# Shaping a two-helix minibinder against a Phytophthora glycosyltransferase

An arginine flanked by two tryptophans marks one end of this site, in a loop of the glycosyltransferase 61 catalytic domain-containing protein from Phytophthora rubi. Beside it lies a largely nonpolar helical surface, which a 66-residue minibinder covers with two helices. Every structure and every statement about binding here comes from computation, and none from experiment.

Target sequence: MMRDFRDEALRTMKVGAHKTDPKRCLVTVISRRPYGGRRIQRVWRNEDEILSQMRSDYKFAYRFGECEFQSLDFVNMTMHDQMQVMVDSDVVIGMHGAGMVNVMWTRPETLVVEIFPQRRWRWGYRNLCQYLGCSWREFRGGSDVFVQTTDPNDTGMDKRLWYDEWKRFFDPLFRDAIARLEQPFSSS

Starting binder: SEKEEIEKLEKRIKKFQDAIEKLDEANDEKDNSKDSEEQNEKLYKILEEVVKEFEKFEKALAKANS

In silico complex, binder last:
Amino acid sequence: MMRDFRDEALRTMKVGAHKTDPKRCLVTVISRRPYGGRRIQRVWRNEDEILSQMRSDYKFAYRFGECEFQSLDFVNMTMHDQMQVMVDSDVVIGMHGAGMVNVMWTRPETLVVEIFPQRRWRWGYRNLCQYLGCSWREFRGGSDVFVQTTDPNDTGMDKRLWYDEWKRFFDPLFRDAIARLEQPFSSS
Amino acid sequence: SEKEEIEKLEKRIKKFQDAIEKLDEANDEKDNSKDSEEQNEKLYKILEEVVKEFEKFEKALAKANS
Repeated sequence: MMRDFRDEALRTMKVGAHKTDPKRCLVTVISRRPYGGRRIQRVWRNEDEILSQMRSDYKFAYRFGECEFQSLDFVNMTMHDQMQVMVDSDVVIGMHGAGMVNVMWTRPETLVVEIFPQRRWRWGYRNLCQYLGCSWREFRGGSDVFVQTTDPNDTGMDKRLWYDEWKRFFDPLFRDAIARLEQPFSSS
Repeated sequence: SEKEEIEKLEKRIKKFQDAIEKLDEANDEKDNSKDSEEQNEKLYKILEEVVKEFEKFEKALAKANS
């Protein structure tokens, strides 16, 4: 039932189907970026560093083309474009938060990685993936970064990741995702 | 018009997503033995909102596809 409504909504919004393009593997980081002097919670402090290292390691991991790594802040995107990015992505990564609701638009078996503070447990987007078919994984490594704040509703917890720890977690998941992407084009 | 119905659908999708986000955030509250009944009532209200917004989303989708 929910999958039928998801699919009909994509069609009604005129979101294009994922084009099978053997020349590309697309990885999307849903970014949380401060704006207008406002602090937001659960910022991935070294996102750019980790993204750069992933690009270096994985650019040519896909046999039929390059792996593209992008970081997008959805605040300035239309709903259509947010939906289209999710449909096109082979892997989606993000800090736990509001932007992760967009995984509802991913294709079945899309790898979804949600990054958490070490002691925060939320299952809303795991449950969403269970209903809609995405392959959800959590990552709790790295370090929680305490941020001083006067706002009582702000927990002050951001994240910094260590690339070698991240890679030990991510590499097998990503290689499996690439193998699935390659399967239609592989003779056996 | 088709444009107006699409805009209404976008609004309902956004409200539904907001309700899902609210439900997910509500699971962050720690067990507070003094307020267990109050915490349950808060969660039930948020669940009601999720159901209401899903029903509005369904209705808007049906209209946009008529």

Each variant is built on, and compared with, the parent sequence, meaning the best design so far.

## The target's first helix

The first variant has leucine in place of Ile6, lysine in place of Asp28 and methionine in place of Glu58, and is predicted to bind much more weakly. It has no reliable docked position. In the parent, Ile6 touches the target's Thr12 and Met13, Glu58 its Phe5, and Asp28 forms salt bridges with its Arg120 and Arg122. Lysine could be repelled by those arginines, though the edits cannot be separated.

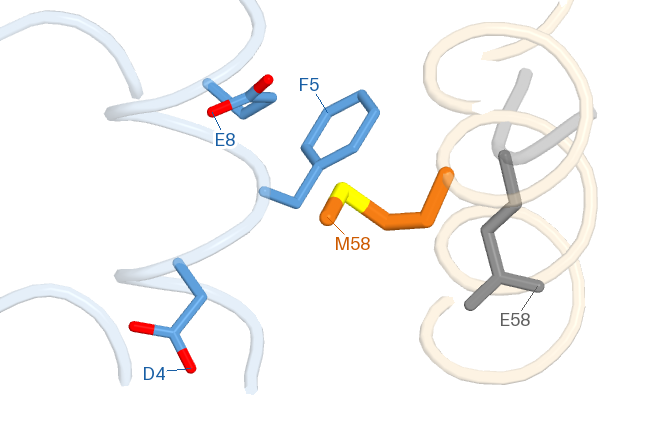
Methionine in place of Glu58 near the target's Asp4, Phe5 and Glu8, with the old side chain gray, the new one orange and target residues blue. Throughout, dashed lines are the polar contacts of just the one model drawn; the text counts only contacts that most of the models share.

With aspartate in place of Glu29, isoleucine in place of Glu58 and phenylalanine in place of Leu61, the binder is predicted to bind more weakly, and its placement is uncertain. Glu29 only grazes the target's Arg122, whereas Leu61 rests against its Glu8, Ala9 and Thr12, where a ring may not fit.

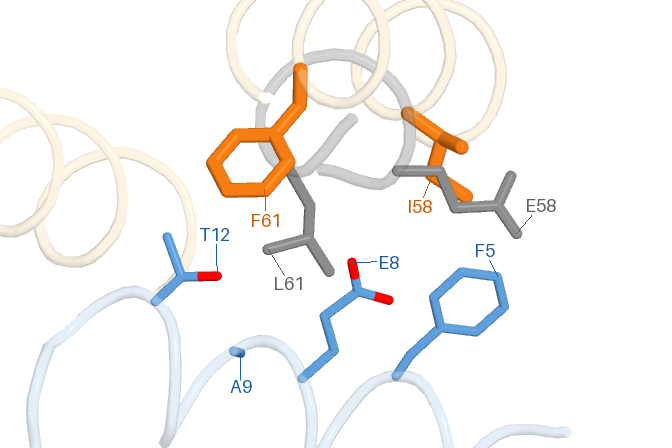
Isoleucine in place of Glu58 and phenylalanine in place of Leu61, overlaid on the parent's pose near the target's Phe5, Glu8, Ala9 and Thr12.

## The methionines and the central surface

Tyrosine in place of Phe16 is predicted to bind far more weakly, with no dependable pose. Phe16 lies against the target's Met104, so the added hydroxyl may land in nonpolar surroundings without a hydrogen-bond partner.

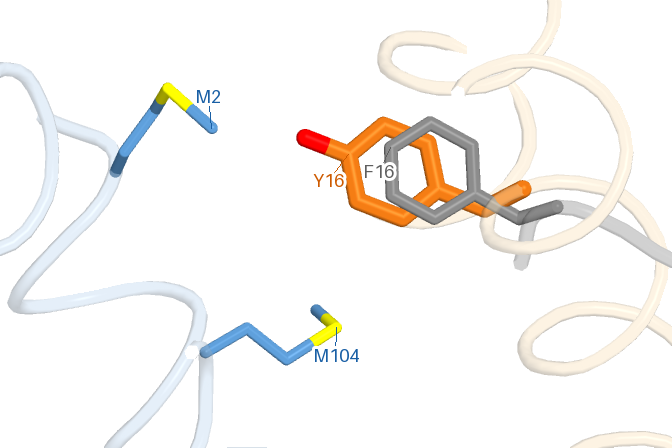
Tyrosine in place of Phe16, with the target's Met2 and Met104.

A variant with isoleucine in place of Gln17 is also expected to bind much more weakly, and cannot be placed with confidence. Gln17 lies along the target's Val101 and Met104. Nonpolar neighbors might seem to invite isoleucine, but it lacks glutamine's reach and flexibility.

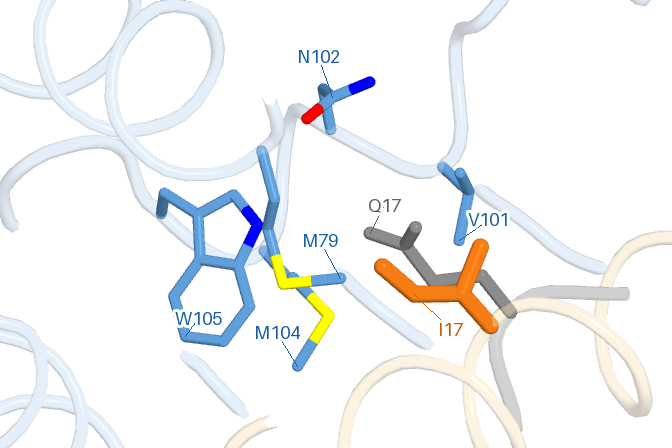
Isoleucine in place of Gln17, among the target's Met79, Val101, Asn102, Met104 and Trp105.

Glycine in place of Ile6, together with glutamine in place of Glu10, is predicted to bind far more weakly. No clear pose emerges. Both original residues touch the target's Met13, and Glu10 also reaches its Met79. Glycine removes a packing side chain and tends to loosen helices, a plausible but unisolated cause.

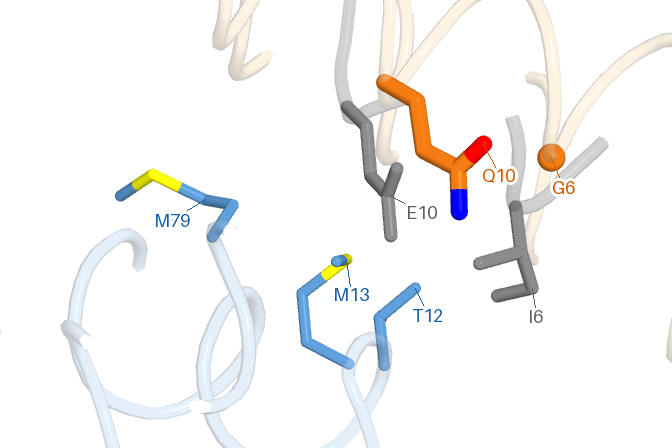
Glycine in place of Ile6 and glutamine in place of Glu10, near the target's Thr12, Met13 and Met79.

## Polar contacts and the first binder helix

Tyrosine in place of Glu2 is predicted to bind about as tightly as the parent, which is kept. The salt bridge to the target's Lys14 disappears and tyrosine finds no lasting partner. The bridge may be dispensable, though the binder also docks differently.

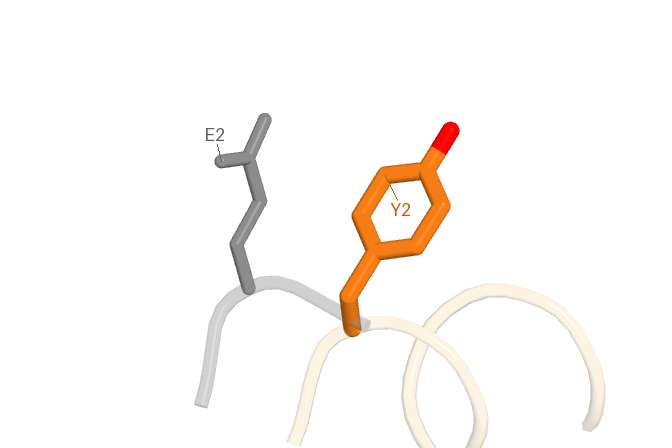
Tyrosine in place of Glu2, with the parent overlaid on the new pose.

The variant with tryptophan in place of Glu2, valine in place of Asp24 and phenylalanine in place of Asn27 is predicted to bind much more weakly, without a trustworthy pose. In the parent, Asp24 and Asn27 make backbone hydrogen bonds with the target's Arg122, and Asp24 also bonds to the backbone of its Gly124. Nonpolar replacements could disrupt this network.

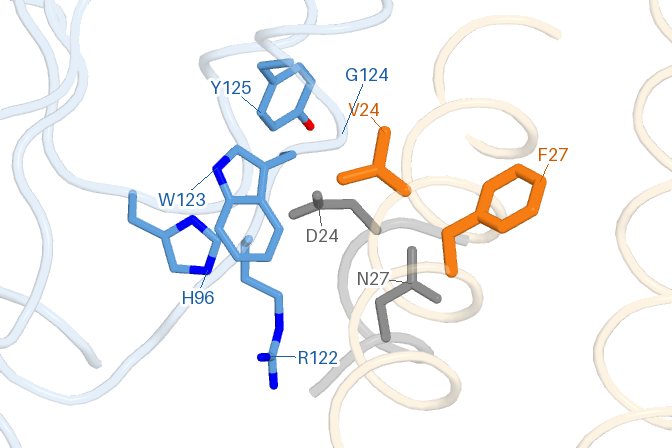
Valine in place of Asp24 and phenylalanine in place of Asn27, by the target's His96, Arg122, Trp123, Gly124 and Tyr125.

Aspartate in place of Gln17 is predicted to bind more weakly, and the docking is again unresolved. It would bring a charge toward the target's Val101 and Met104. Both replacements tried here are shorter than glutamine and lack its amide, so either feature may matter.

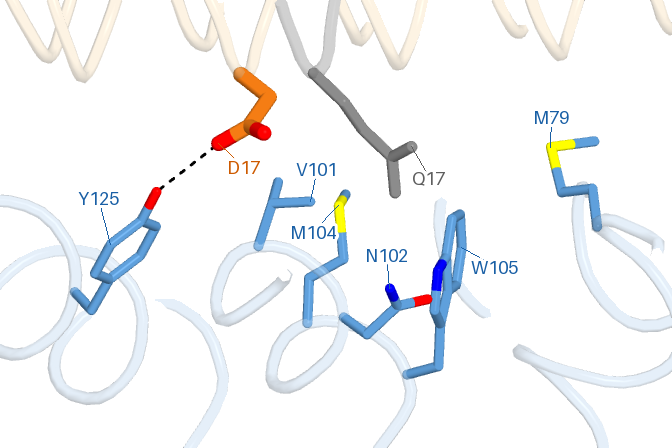
Aspartate in place of Gln17, near the target's Met79, Val101, Asn102, Met104, Trp105 and Tyr125.

Glutamine in place of Lys22 is predicted to bind more tightly and enters the parent sequence. Neither side chain keeps a contact with the target, so the contacts do not explain the gain.

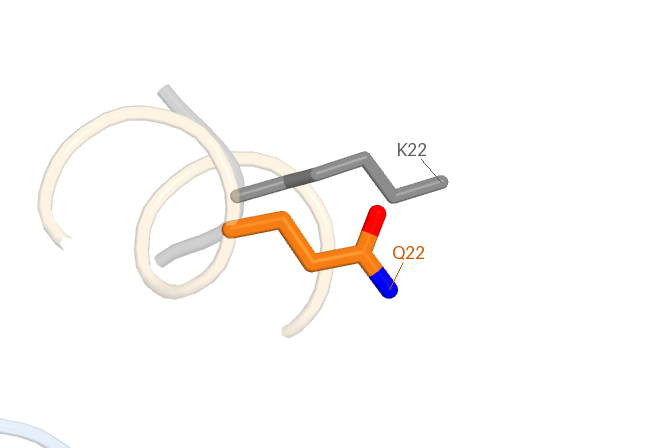
Glutamine in place of Lys22, with no target residue close enough to draw.

With tryptophan in place of Phe16 and isoleucine in place of Glu21, the binder is predicted to bind more tightly, and both edits are carried forward. Phe16 has no steady partner in the current parent, whereas the larger tryptophan reaches the target's Phe5. Ile21 keeps the contact with the target's Val101 and adds its Ala98, while the binder's Val51 gains the target's Met1 and Met2. Fuller nonpolar packing probably helps, but neither edit can be credited alone.

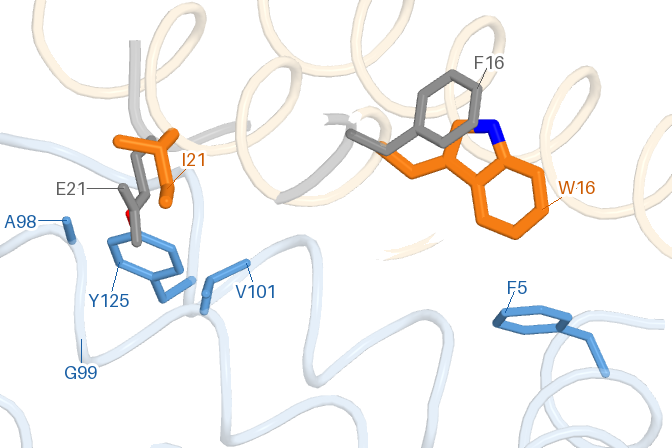
Tryptophan in place of Phe16 and isoleucine in place of Glu21, with the target's Phe5, Ala98, Gly99, Val101 and Tyr125.

## The arginine loop and its neighbors

Glutamine in place of Glu2, isoleucine in place of Asp24 and asparagine in place of Asp28 give a binder predicted to bind far more weakly, with no settled pose. Three negative charges go at once, from positions facing the target's Lys14 and Arg122.

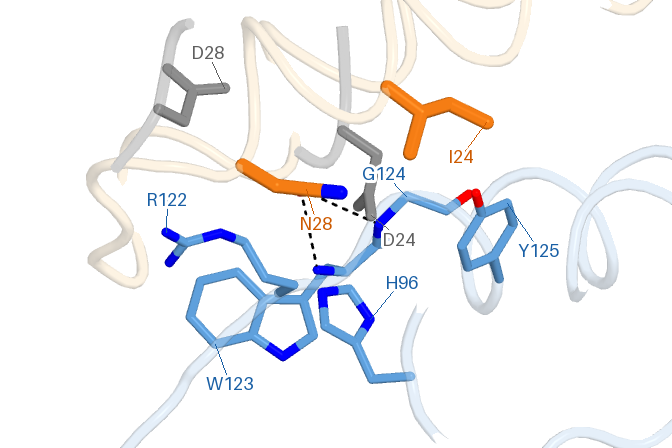
Isoleucine in place of Asp24 and asparagine in place of Asp28, near the target's His96, Arg122, Trp123, Gly124 and Tyr125.

On its own, asparagine in place of Asp28 is predicted to bind much more weakly. Asp28 only brushes the target's Arg122 in this parent, yet the binder shifts without it. Asp24 loses its backbone bond to that arginine, and the binder's Asn40 and Leu47 lose, respectively, a hydrogen bond to the target's Tyr131 and contact with its Leu128. The negative charge may help position the binder, which would also fit the earlier lysine variant.

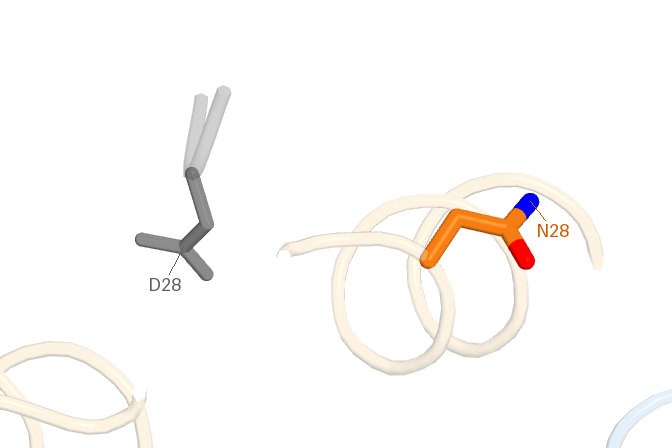
Asparagine in place of Asp28, with the parent overlaid on the new pose.

A variant carrying tryptophan in place of Glu2, arginine in place of Ile6 and phenylalanine in place of Ile13 is expected to bind far more weakly, and has no credible placement. In the parent, Ile6 meets the target's Met13, and Ile13 nestles against its Met79 and Trp105. Charge at the first spot or bulk at the second could be responsible.

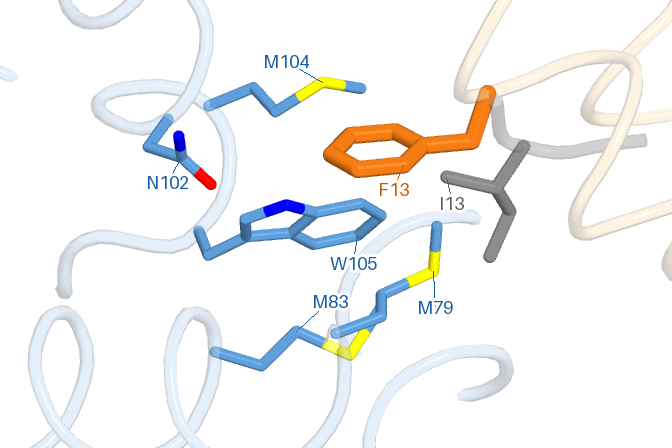
Phenylalanine in place of Ile13, overlaid on the parent's pose by the target's Met79, Met83, Asn102, Met104 and Trp105.

Isoleucine in place of Asp24 with asparagine in place of Asp28 is likewise predicted to bind much more weakly, leaving the pose undetermined. Isoleucine's side chain cannot hydrogen-bond to the target's Gly124, but the asparagine alone already causes a large drop, so the cost of losing Asp24 remains unknown.

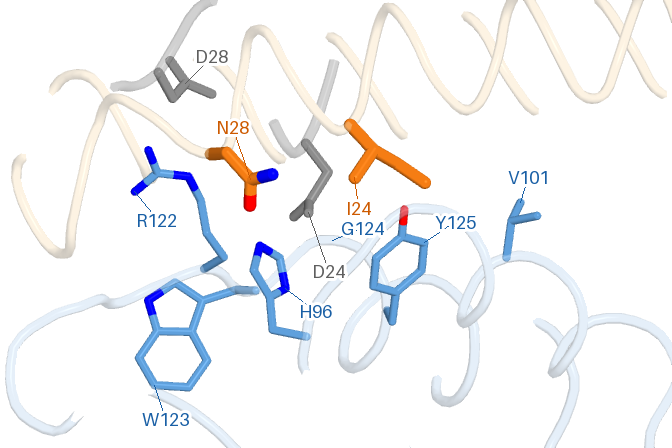
Isoleucine in place of Asp24 and asparagine in place of Asp28, overlaid on the parent's pose near the target's His96, Val101, Arg122, Gly124 and Tyr125.

## The binder's second helix and connecting loop

The variant with aspartate in place of Asn32, glutamine in place of Glu48 and lysine in place of Glu58 is predicted to bind more tightly and becomes the parent sequence. In the outgoing parent, Glu58 sits near the like charge of the target's Glu8; lysine forms a salt bridge there instead. Asp32 just skims the target's Trp123, Gln48 has no steady partner, and the binder's Ile13 gains the target's Met83. The charge reversal is the likeliest contributor, although it is not tested alone.

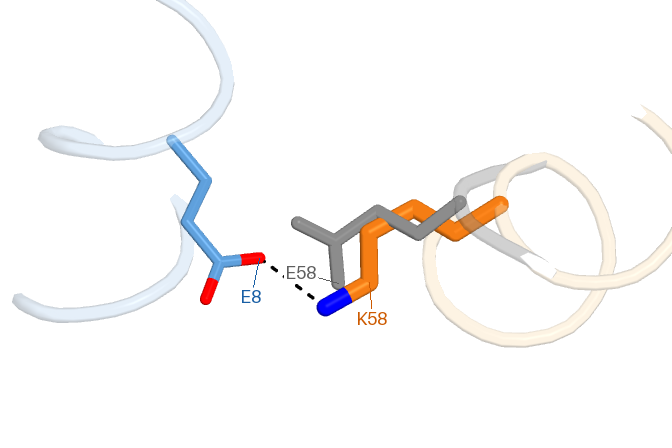
Lysine in place of Glu58, beside the target's Glu8.

Alanine in place of Phe57 is predicted to bind far more weakly. Neither the parent's phenylalanine nor the alanine steadily touches the target, yet the binder's Asn40 loses its hydrogen bond to the target's Tyr131, and Glu2 its packing against the target's Lys14. The ring may brace the two binder helices.

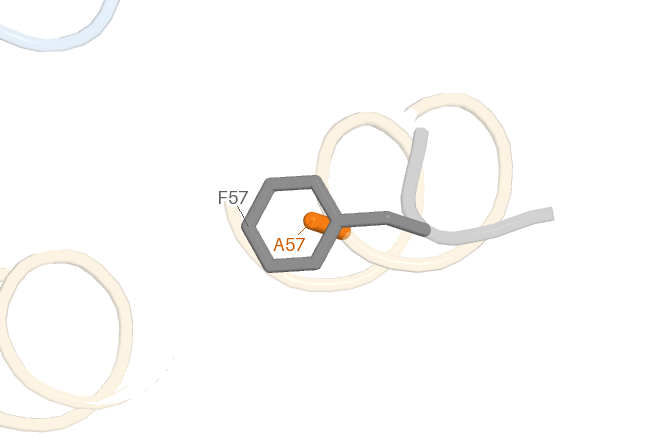
Alanine in place of Phe57, with no target residue close enough to draw.

Isoleucine in place of Leu43 and glutamine in place of Leu47 leave predicted binding about the same, and are not kept. Both leucines touch the target's Leu128 and Tyr131, while their replacements hold no steady contacts. The binder shifts, losing some other contacts but gaining several, including Trp16 with the target's Met104 and a hydrogen bond from Asp24 to its His96. These may compensate.

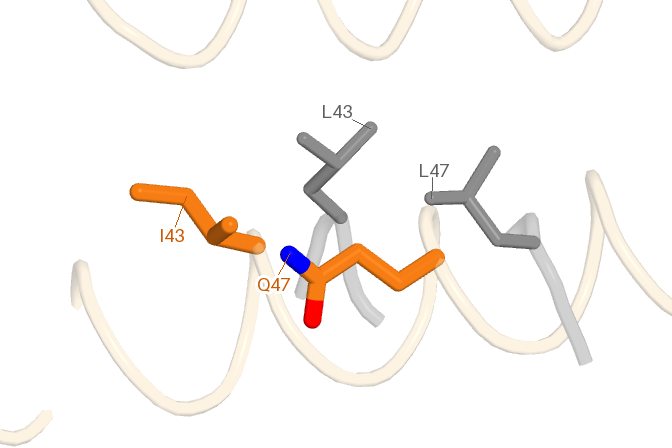
Isoleucine in place of Leu43 and glutamine in place of Leu47, with the parent overlaid on the new pose.

Glutamate in place of Asp31 is predicted to bind about as tightly as the parent, so it is not adopted. The longer side chain reaches the target's Trp121, where aspartate has no steady contact, but this brings no evident benefit.

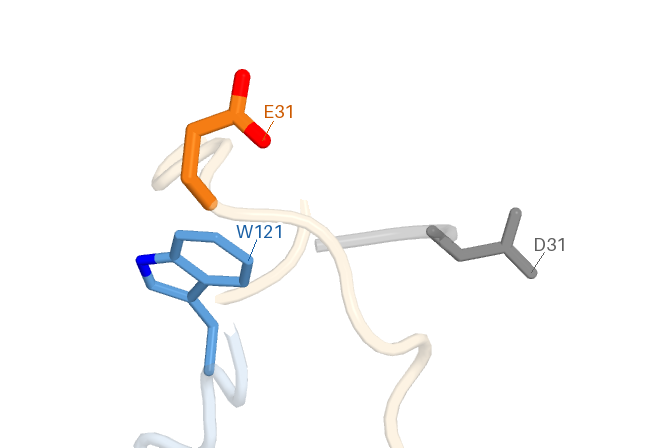
Glutamate in place of Asp31 beside the target's Trp121, with the parent overlaid on the new pose.

## The interface as a whole

The best design carries Trp16, Ile21, Gln22, Asp32, Gln48 and Lys58. It is predicted to bind much more tightly than the starting binder, and its interface is modelled with confidence.

Final binder: SEKEEIEKLEKRIKKWQDAIIQLDEANDEKDDSKDSEEQNEKLYKILQEVVKEFEKFKKALAKANS

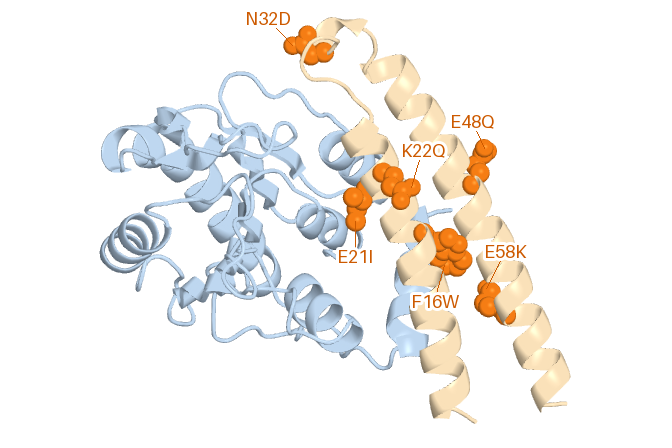
The final complex, with the target pale blue, the binder pale orange and side chains that differ from the start as orange spheres.

The predictions favor nonpolar coverage of the target's helices: the binder's Ile6 and Leu9 against the target's Met13, Ile13 against its Met79 and Trp105, Trp16 and Phe54 against its Phe5, and Ile20 and Ile21 against its Val101. The binder's Leu43 and Leu47 cover the target's Leu128 and Tyr131, though a shifted pose can do without them.

Elsewhere, the predictions favor glutamine at binder position 17, aspartates at 24 and especially 28 facing the target's Arg122 loop, and lysine at 58 opposite its Glu8. The evidence for Trp16, Ile21, Asp24 and Lys58 comes only from combined edits. The predictions argue against tyrosine at binder position 16, shorter side chains at 17, removing the negative charge at 28, and trimming Phe57, even though that ring makes no steady contact with the target in the best design.